# An antibody against a bacterial pyridoxamine 5'-phosphate oxidase family protein

The antibody covers a helical stretch of the target, where aromatic and charged side chains mingle, and reaches a nearby strand and loops. The target is a bacterial member of the pyridoxamine 5'-phosphate oxidase family.

Target sequence: MTTRKGPWSPDQLERFLADTRVPMRLACNGASGHPVIASLWFLSLEDRLWCATQRSARIVSHLTRDPRCAFEIAEDRPPYHGVRGQGRVRIHDERGEPILRRLIERYLGGSDSDFARWLIARAEGETALSIEPRTLLSWDYRERMEGAA

Starting antibody variable domains: VH: EVQLQESGPSLVKPSQTLSLTCSVTGDSITNNFWSWIRKFPGNKLEYMGYINFIGTTFYHPSLKSRISITRDTSKNQYYLQLNSVTTEDTATYYCARAMFDYWGQGTSVTVSS VL: DIVLTQSPATLSVTPGDSVSLSCRASQSVKKLLHWYQQKSHESPRLLIKYAQEIVSGIPSRFSGSGSGTDFTLSINSVETEDFGMYFCQQFFDEDMTFGGGTKLEIK

The two are predicted to dock like this:
């Protein structure tokens, strides 16, 4: 059960997550007890938020030890709007390449660019992270900021 | 057309910090990853590291204790800092885009007392 | 560390000769290897990407081949503008290592 707060309906939230190309900021508990933050491409699928990263990335080891996370997906230019939340991460080694390919399509347009090809060529080392949201808070200052010009 | 231009001092004293700027036009530094490479007087090329499209860095292990790569997305610029330089850091420094299709002209840096 | 060894270190040829330059990796880099030309006082120029793909604008006398650990840059009928340094670079890992280079010079 996901707790939802803020002005957006479930449909508005789903549309924002589908349409935005702003990366997710994902926070987790580091080994020292201090929070750790990483920026990741994301997509919404199967009622979860999905990311891909190299299996060797330090955030994977932190999330293996403690799957609790917080995240934010927000426009960093006026008019400001977005969503933040908390949840739990699951690690899916078998889904790394499929999720990576969907993220490449989403963020790079699926072209045969040399950059996209490099990401795909390294896909054997990729793992997928799925986030089950426990809380989601939207905010939307578009009307207020349009008035402020 | 993508263009990269290095700028910074041509002379740095030993033990100081070398600071270089790469100015990018024709592409956003929030796309791809962006690299620093240097060429030593003996024609040896060394990859120094990158900053990627979401601000994450990689540094070559031989430089990891001394190097910092940062960016300013509002200026479409990224930066190299190399601390505690010695005469062995004398080189031509290049910035380059991701898959190395576009390079800056290079800037010559001499480390000398 | 992935080490790239280029051979020969220097190759002296007459214009019109056909030549092959070798790059050997200490471990497989699949096809994740680029070839560059660098003339005096110029930035490196990407010639061949992904081991075998000629870059737009590069003369067709250049070609690349190989996969895994053994790679070759071939120049069919060397022209006077081809003299200079040639480097290979792996991008299989994030170290992005360059080879030591081959100098192509006029005999």
């Amino acid at each position: 059960m996901t707790t939802r707060k803020g002005p957006w309906s479930p449909d508005q939230l789903e549309r924002f997550l589908a349409d935005t190309r702003v990366p997710m900021r994902l926070a987790c508990n580091g080994a020292s007890g201090h929070p750790v933050i990483a920026s990741l491409w994301f997509l919404s699928l199967e009622d979860r938020l999905w990311c891909a990263t190299q299996r060797s990335a330090r955030i994977v080891s932190h999330l293996t030890r403690d799957p609790r996370c917080a995240f934010e997906i927000a426009e960093d230019r006026p008019p400001y709007h977005g969503v933040r939340g908390q949840g739990r991460v699951r690690i899916h080694d078998e889904r790394g390449e499929p999720i990576l390919r969907r993220l490449i399509e989403r963020y790079l347009g699926g072209s045969d660019s040399d950059f996209a090809r490099w990401l795909i060529a390294r896909a054997e080392g990729e793992t997928a992270l799925s986030i089950e949201p426990r809380t989601l808070l939207s905010w939307d200052y578009r009307e207020r900021m349009e008035g402020a010009a | 057309e993508v263009q990269l231009q290095e700028s910074g001092p041509s002379l740095v004293k030993p033990s100081q910090t070398l600071s270089l700027t790469c100015s990018v036009t024709g592409d956003s530094i929030t796309n791809n990853f962006w690299s620093w490479i240097r060429k030593f007087p003996g024609n040896k090329l060394e990859y120094m590291g990158y900053i990627n499209f979401i601000g994450t860095t990689f540094y070559h292990p031989s430089l990891k204790s001394r190097i910092s790569i940062t960016r300013d997305t509002s200026k479409n610029q990224y930066y190299l800092q190399l601390n505690s330089v010695t005469t062995e850091d004398t080189a031509t420094y290049y910035c380059a885009r991701a898959m190395f299709d576009y390079w800056g002209q290079g800037t010559s840096v001499t480390v000398s007392s | 560390d992935i080490v790239l060894t280029q051979s020969p270190a220097t190759l002296s040829v007459t214009p019109g000769d056909s030549v092959s330059l070798s790059c050997r990796a200490s471990q497989s880099v699949k096809k994740l290897l680029h070839w560059y030309q660098q003339k005096s006082h110029e930035s490196p120029r990407l010639l061949i990407k992904y081991a075998q793909e000629i870059v737009s604008g590069i003369p067709s006398r250049f070609s690349g081949s190989g996969s895994g650990t053994d790679f070759t840059l071939s120049i069919n009928s060397v022209e006077t503008e081809d003299f200079g340094m040639y480097f290979c670079q792996q991008f299989f890992d994030e170290d992005m290592t360059f080879g030591g280079g081959t100098k192509l010079e006029i005999k």

Every structure and outcome here is computed, with no laboratory measurement behind it. Numbering runs sequentially along each chain. Antibody residues are introduced as heavy-chain or light-chain, and all others belong to the target. Each mutant is compared with the template, the best design so far.

## The loops around Phe115, Trp118 and Arg122

What do heavy-chain N32D and light-chain L32M do? The asparagine rests against the target's Phe115, and the leucine against Ala121.

Result: The pair is predicted to diminish binding, so the template stands. The aspartate still meets Phe115, while the methionine reaches Trp118, Ala121 and Arg122. The contacts do not explain the loss.

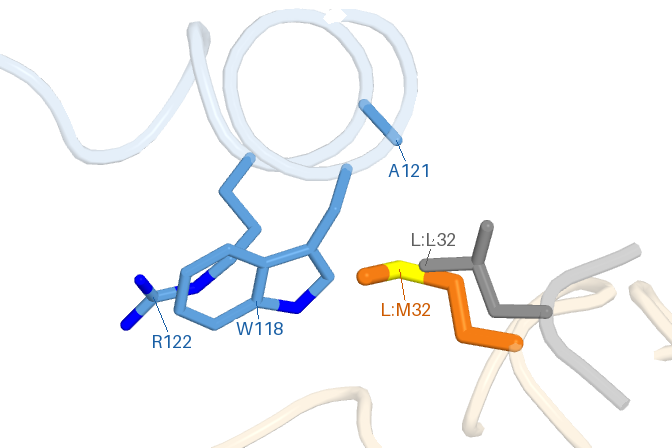
Light-chain L32M beside Trp118, Ala121 and Arg122, with the old side chain gray, the new one orange and target residues blue. Each close-up shows one of several predicted models, with close polar atoms joined by dashes; the text follows the consensus of the predictions, so the two can differ.

How do heavy-chain F33L and light-chain F92Y fare? The first phenylalanine lies against Phe115 and Trp118, and the second only grazes Arg122.

Result: This mutant is predicted to boost binding and becomes the template. Leucine keeps both aromatic partners, and tyrosine still only grazes Arg122. The smaller leucine may fit more comfortably, but neither substitution is tested alone.

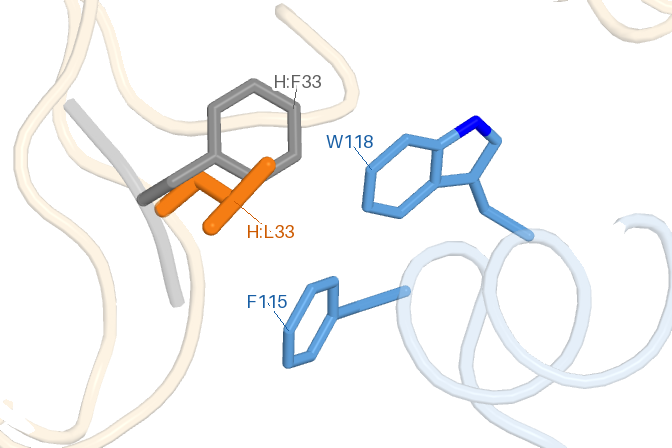
Heavy-chain F33L with Phe115 and Trp118.

What follows from light-chain F91S, E94D and M96F? Phe91 lies against Trp118 and hydrogen-bonds to it through its own backbone. Glu94 forms a salt bridge with Arg122, and Met96 touches Trp118.

Result: A boost in binding is predicted, and all three carry forward. The backbone bond, salt bridge and position 96 contact survive, though serine gives up the packing at 91. Heavy-chain Met99 gains Phe115 and heavy-chain Phe100 gains Asp114, which light-chain Tyr50 stops resting against. Redistributing bulk around Trp118 may let the loops settle better.

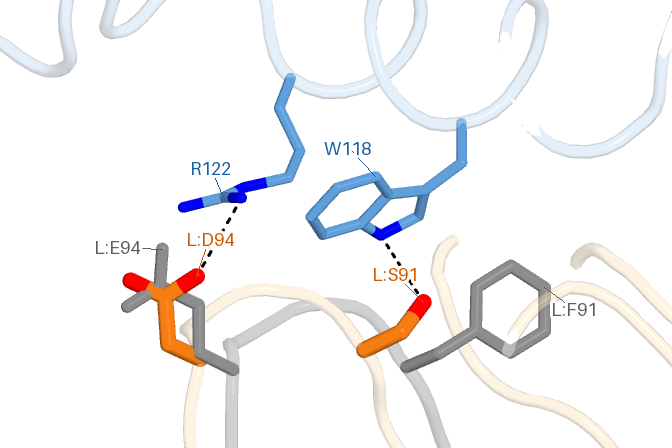
Light-chain F91S and E94D with Trp118 and Arg122.

What about heavy-chain L33G with light-chain S91R and D93S? Leu33 touches Trp118, Ser91 makes the backbone bond to it, and Asp93 brushes Arg122.

Result: The trio is predicted to diminish binding sharply and is dropped. The complex cannot be modelled reliably, so its contacts are unknown. Glycine plausibly leaves a gap beside Trp118, while arginine brings bulk and positive charge toward Arg122.

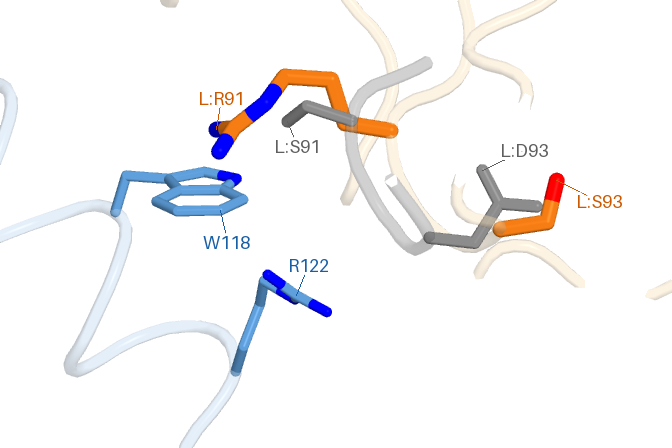
Light-chain S91R and D93S laid onto the template's pose, with Trp118 and Arg122.

## The flanks of the helical stretch and the strand

What happens with heavy-chain N32E and light-chain L32I? The original residues touch Phe115 and Ala121, respectively.

Result: Predicted binding is essentially unchanged, and the template stays. Glutamate keeps Phe115, isoleucine adds Arg122 to Ala121, and light-chain Ser91 now nestles against Trp118. The substitutions may each matter little here, or may cancel out.

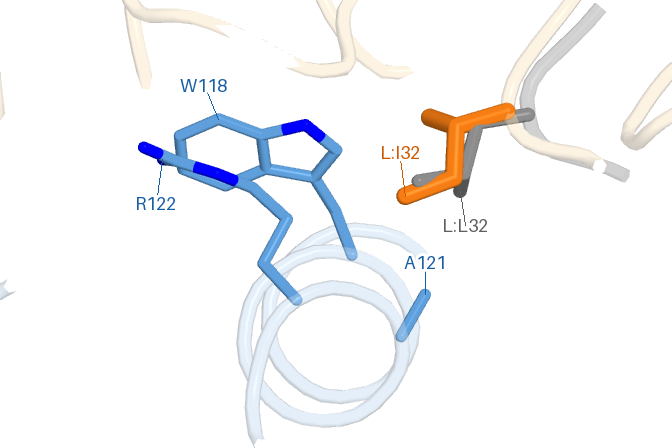
Light-chain L32I with Trp118, Ala121 and Arg122.

And if heavy-chain N32E comes with heavy-chain T56N? Asn32 lies against Phe115, while Thr56 scarcely reaches Ser39 on the strand.

Result: This combination is predicted to diminish binding and is set aside. Glutamate keeps Phe115, and the new asparagine hydrogen-bonds to the backbone of Ser39. However, heavy-chain Met99 loses Phe115, and light-chain Tyr50 loses its hydrogen bond to the Trp118 backbone. Those losses may outweigh the new bond.

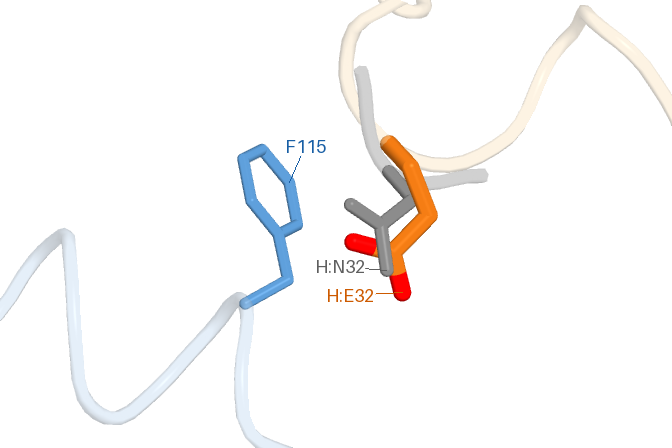
Heavy-chain N32E beside Phe115.

How does the interface respond to heavy-chain N31H and light-chain D94Y? Asn31 has no lasting target contact, and Asp94 pairs with Arg122.

Result: Predicted binding diminishes steeply, and neither is kept. Histidine only skims Leu108 and Phe115, and tyrosine finds no stable partner. Losing the salt bridge is the likeliest cause, since both glutamate and aspartate supply it and a neutral ring cannot.

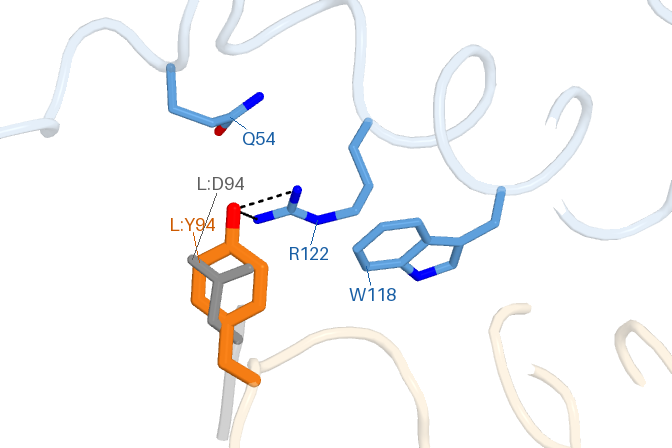
Light-chain D94Y with the target's Gln54, Trp118 and Arg122.

What comes of heavy-chain F53L with light-chain Y50M and S91I? Phe53 lies against Trp41 and Phe115. Tyr50 rests on Arg117 and bonds to the Trp118 backbone, while Ser91 bonds to Trp118 through its own backbone.

Result: Together they are predicted to diminish binding, so the template holds. Leucine keeps both partners, and isoleucine keeps the bond and adds packing on Trp118. Methionine touches Trp118 but loses both of tyrosine's interactions, a plausible cost. Heavy-chain Phe100 also leaves Asp114 as heavy-chain Asp101 approaches it, bringing two negative charges together.

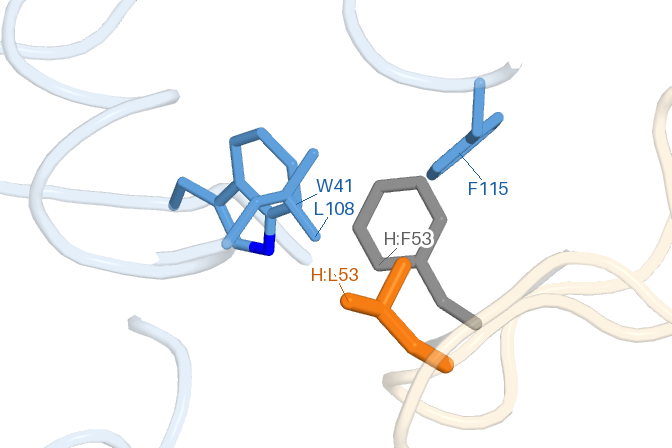
Heavy-chain F53L with Trp41, Leu108 and Phe115.

What does heavy-chain T56N do alongside light-chain V55Q? The threonine scarcely reaches Ser39, and the valine has no lasting target contact.

Result: The pair is predicted to boost binding and forms the new template. Asparagine lies against Ser39 and bonds to its backbone, as an amide is well suited to do. Glutamine stays clear of the target, while light-chain Leu32 gains Arg122. The strand contact probably helps, though T56N forms the same bond in the earlier, unsuccessful pairing with N32E.

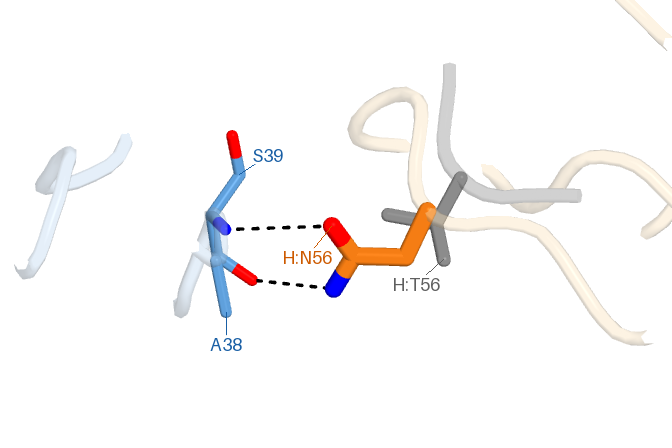
Heavy-chain T56N with Ala38 and Ser39.

## The third heavy-chain loop and its surroundings

Where do heavy-chain N32E and M99P lead? Asn32 touches Phe115, and Met99 spans Asp114 and Trp118.

Result: Binding is predicted to diminish greatly, and the mutant is discarded. Glutamate adds a hydrogen bond to the Phe115 backbone, but proline keeps only Asp114. Again heavy-chain Phe100 leaves Asp114 and heavy-chain Asp101 draws near. Short, rigid proline probably cannot replace methionine's reach to Trp118.

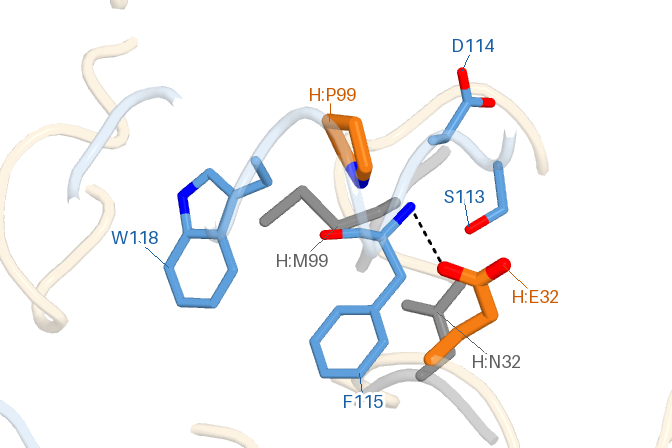
Heavy-chain M99P and N32E with Ser113, Asp114, Phe115 and Trp118.

What if heavy-chain M99P comes with heavy-chain N52E and A98L? Met99 touches Asp114 and Trp118, whereas Asn52 and Ala98 have no regular partner.

Result: This mutant, too, is predicted to diminish binding and is not kept. Leucine reaches Phe115 and Trp118, glutamate finds nothing, and proline loses Trp118. Light-chain Ser91 loses a hydrogen bond to Trp118, and heavy-chain Asp101 again nears Asp114 as heavy-chain Phe100 leaves. The added packing apparently cannot offset these changes.

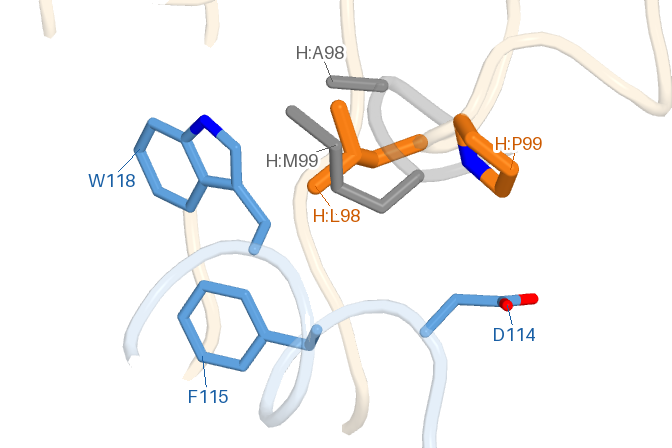
Heavy-chain M99P and A98L with Asp114, Phe115 and Trp118.

How do heavy-chain N32E and light-chain L32I behave on this template? The asparagine touches Phe115, and the leucine now meets both Ala121 and Arg122.

Result: The formerly neutral pair is now predicted to diminish binding severely and is rejected. Glutamate keeps Phe115, but isoleucine misses Arg122 and heavy-chain Met99 loses Asp114. These small changes hardly explain so large a drop, but the same substitutions clearly depend on their background.

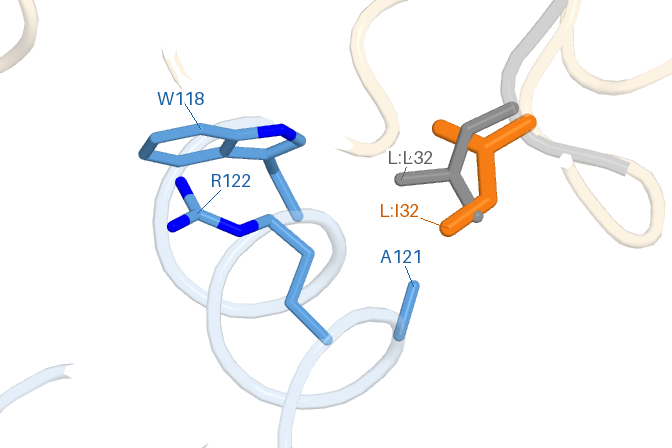
Light-chain L32I with Trp118, Ala121 and Arg122.

What about light-chain L32I with heavy-chain N52E and A98L? Leu32 touches Ala121 and Arg122, while Asn52 and Ala98 make no lasting contact.

Result: The prediction is diminished binding, leaving the template in place. The new leucine reaches Trp118 and glutamate remains unpartnered, but isoleucine misses Arg122. Heavy-chain Phe100 leaves Asp114 and heavy-chain Asp101 approaches even without proline, which may add to the cost.

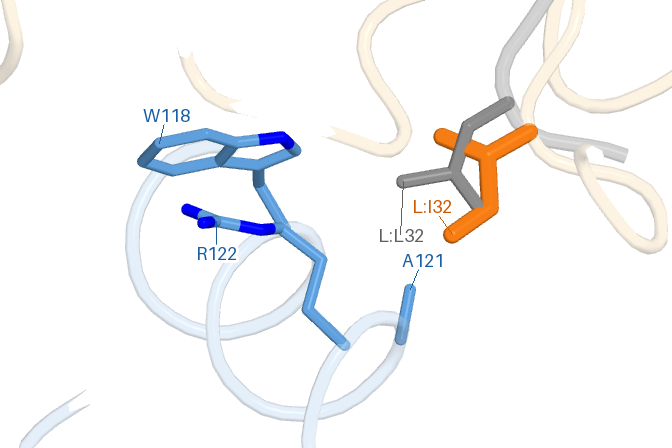
Light-chain L32I with Trp118, Ala121 and Arg122.

What do heavy-chain A98L and light-chain Q52T bring? Neither original residue consistently touches the target.

Result: They are predicted to diminish binding and are left behind. Leucine meets Trp118, threonine stays out of contact, and light-chain Leu32 loses Arg122. Every A98L mutant gains Trp118 yet loses a contact elsewhere, suggesting that the extra bulk displaces its neighbors.

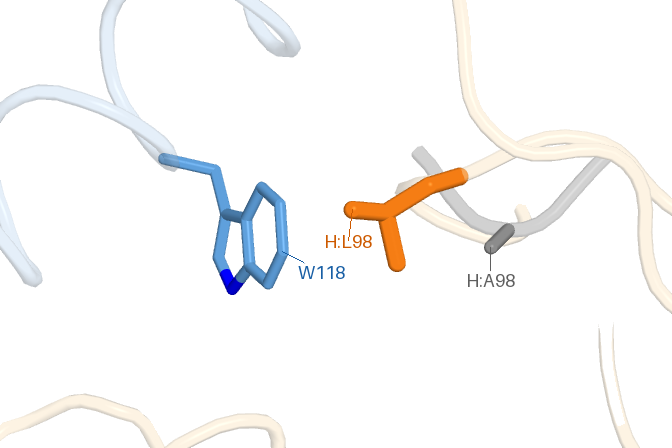
Heavy-chain A98L beside Trp118.

How do heavy-chain F53V and M99P fare together? Phe53 touches Trp41 and Phe115, and Met99 touches Asp114 and Trp118.

Result: Predicted binding diminishes, and the template stays. Valine keeps both partners, but proline loses Trp118 and heavy-chain Asn32 loses Phe115. As with every M99P mutant, heavy-chain Phe100 leaves Asp114 and heavy-chain Asp101 approaches, suggesting an unfavorable loop shape.

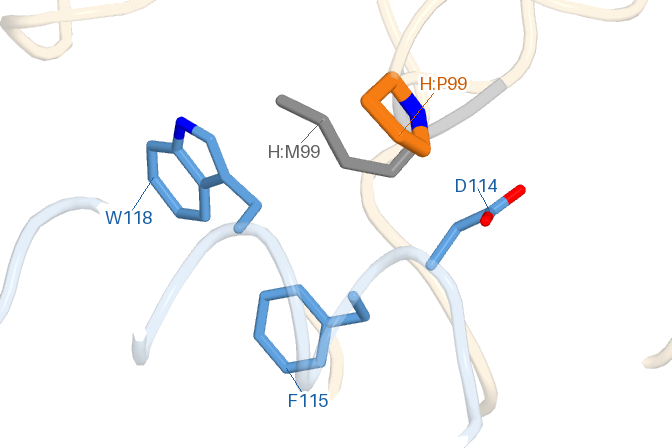
Heavy-chain M99P with Asp114, Phe115 and Trp118.

## The whole interface

The best design carries heavy-chain F33L and T56N with light-chain V55Q, F91S, F92Y, E94D and M96F. It is predicted to bind far better than the starting antibody, with a confidently modelled interface.

Final sequences: VH: EVQLQESGPSLVKPSQTLSLTCSVTGDSITNNLWSWIRKFPGNKLEYMGYINFIGNTFYHPSLKSRISITRDTSKNQYYLQLNSVTTEDTATYYCARAMFDYWGQGTSVTVSS VL: DIVLTQSPATLSVTPGDSVSLSCRASQSVKKLLHWYQQKSHESPRLLIKYAQEIQSGIPSRFSGSGSGTDFTLSINSVETEDFGMYFCQQSYDDDFTFGGGTKLEIK

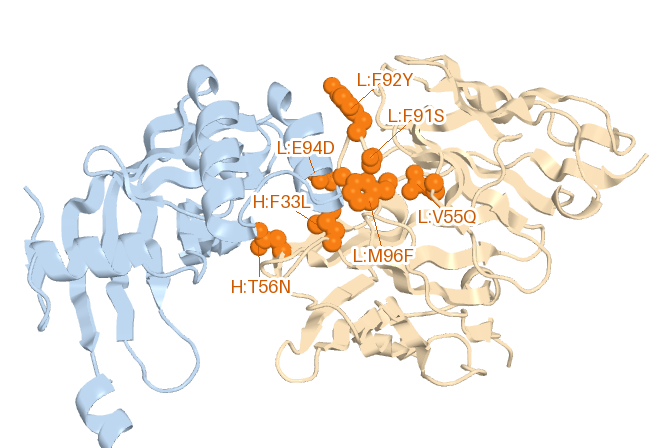
The final complex, with the target pale blue, the antibody pale orange and side chains that differ from the start as orange spheres.

Because substitutions come in groups, lessons about single positions are inferences. The predictions favor hydrophobic cover for Phe115 and Trp118, supplied by heavy-chain Leu33, Phe53 and Met99 and light-chain Phe96, with a small, hydrogen-bonding serine at light-chain 91. Toward the strand, they favor heavy-chain Ile54 against Pro23, Ser39 and Leu40, and an amide at heavy-chain 56 for the Ser39 backbone.

Around that core, the favored design pairs opposite charges: light-chain Asp94 with Arg122, and the untested light-chain Lys30, Lys49 and Glu53 with Glu124, Asp114 and Arg117, respectively. Light-chain Tyr50 rests on Arg117, light-chain Leu32 covers Ala121 and Arg122, and the backbone of light-chain Tyr92 bonds to Arg122.

The predictions disfavor losing the acid at light-chain 94, proline at heavy-chain 99, leucine at heavy-chain 98, and loop shifts that bring heavy-chain Asp101 near Asp114. No mutant with an acid at heavy-chain 32 improves on its template, and added contacts offer no assurance of a predicted gain.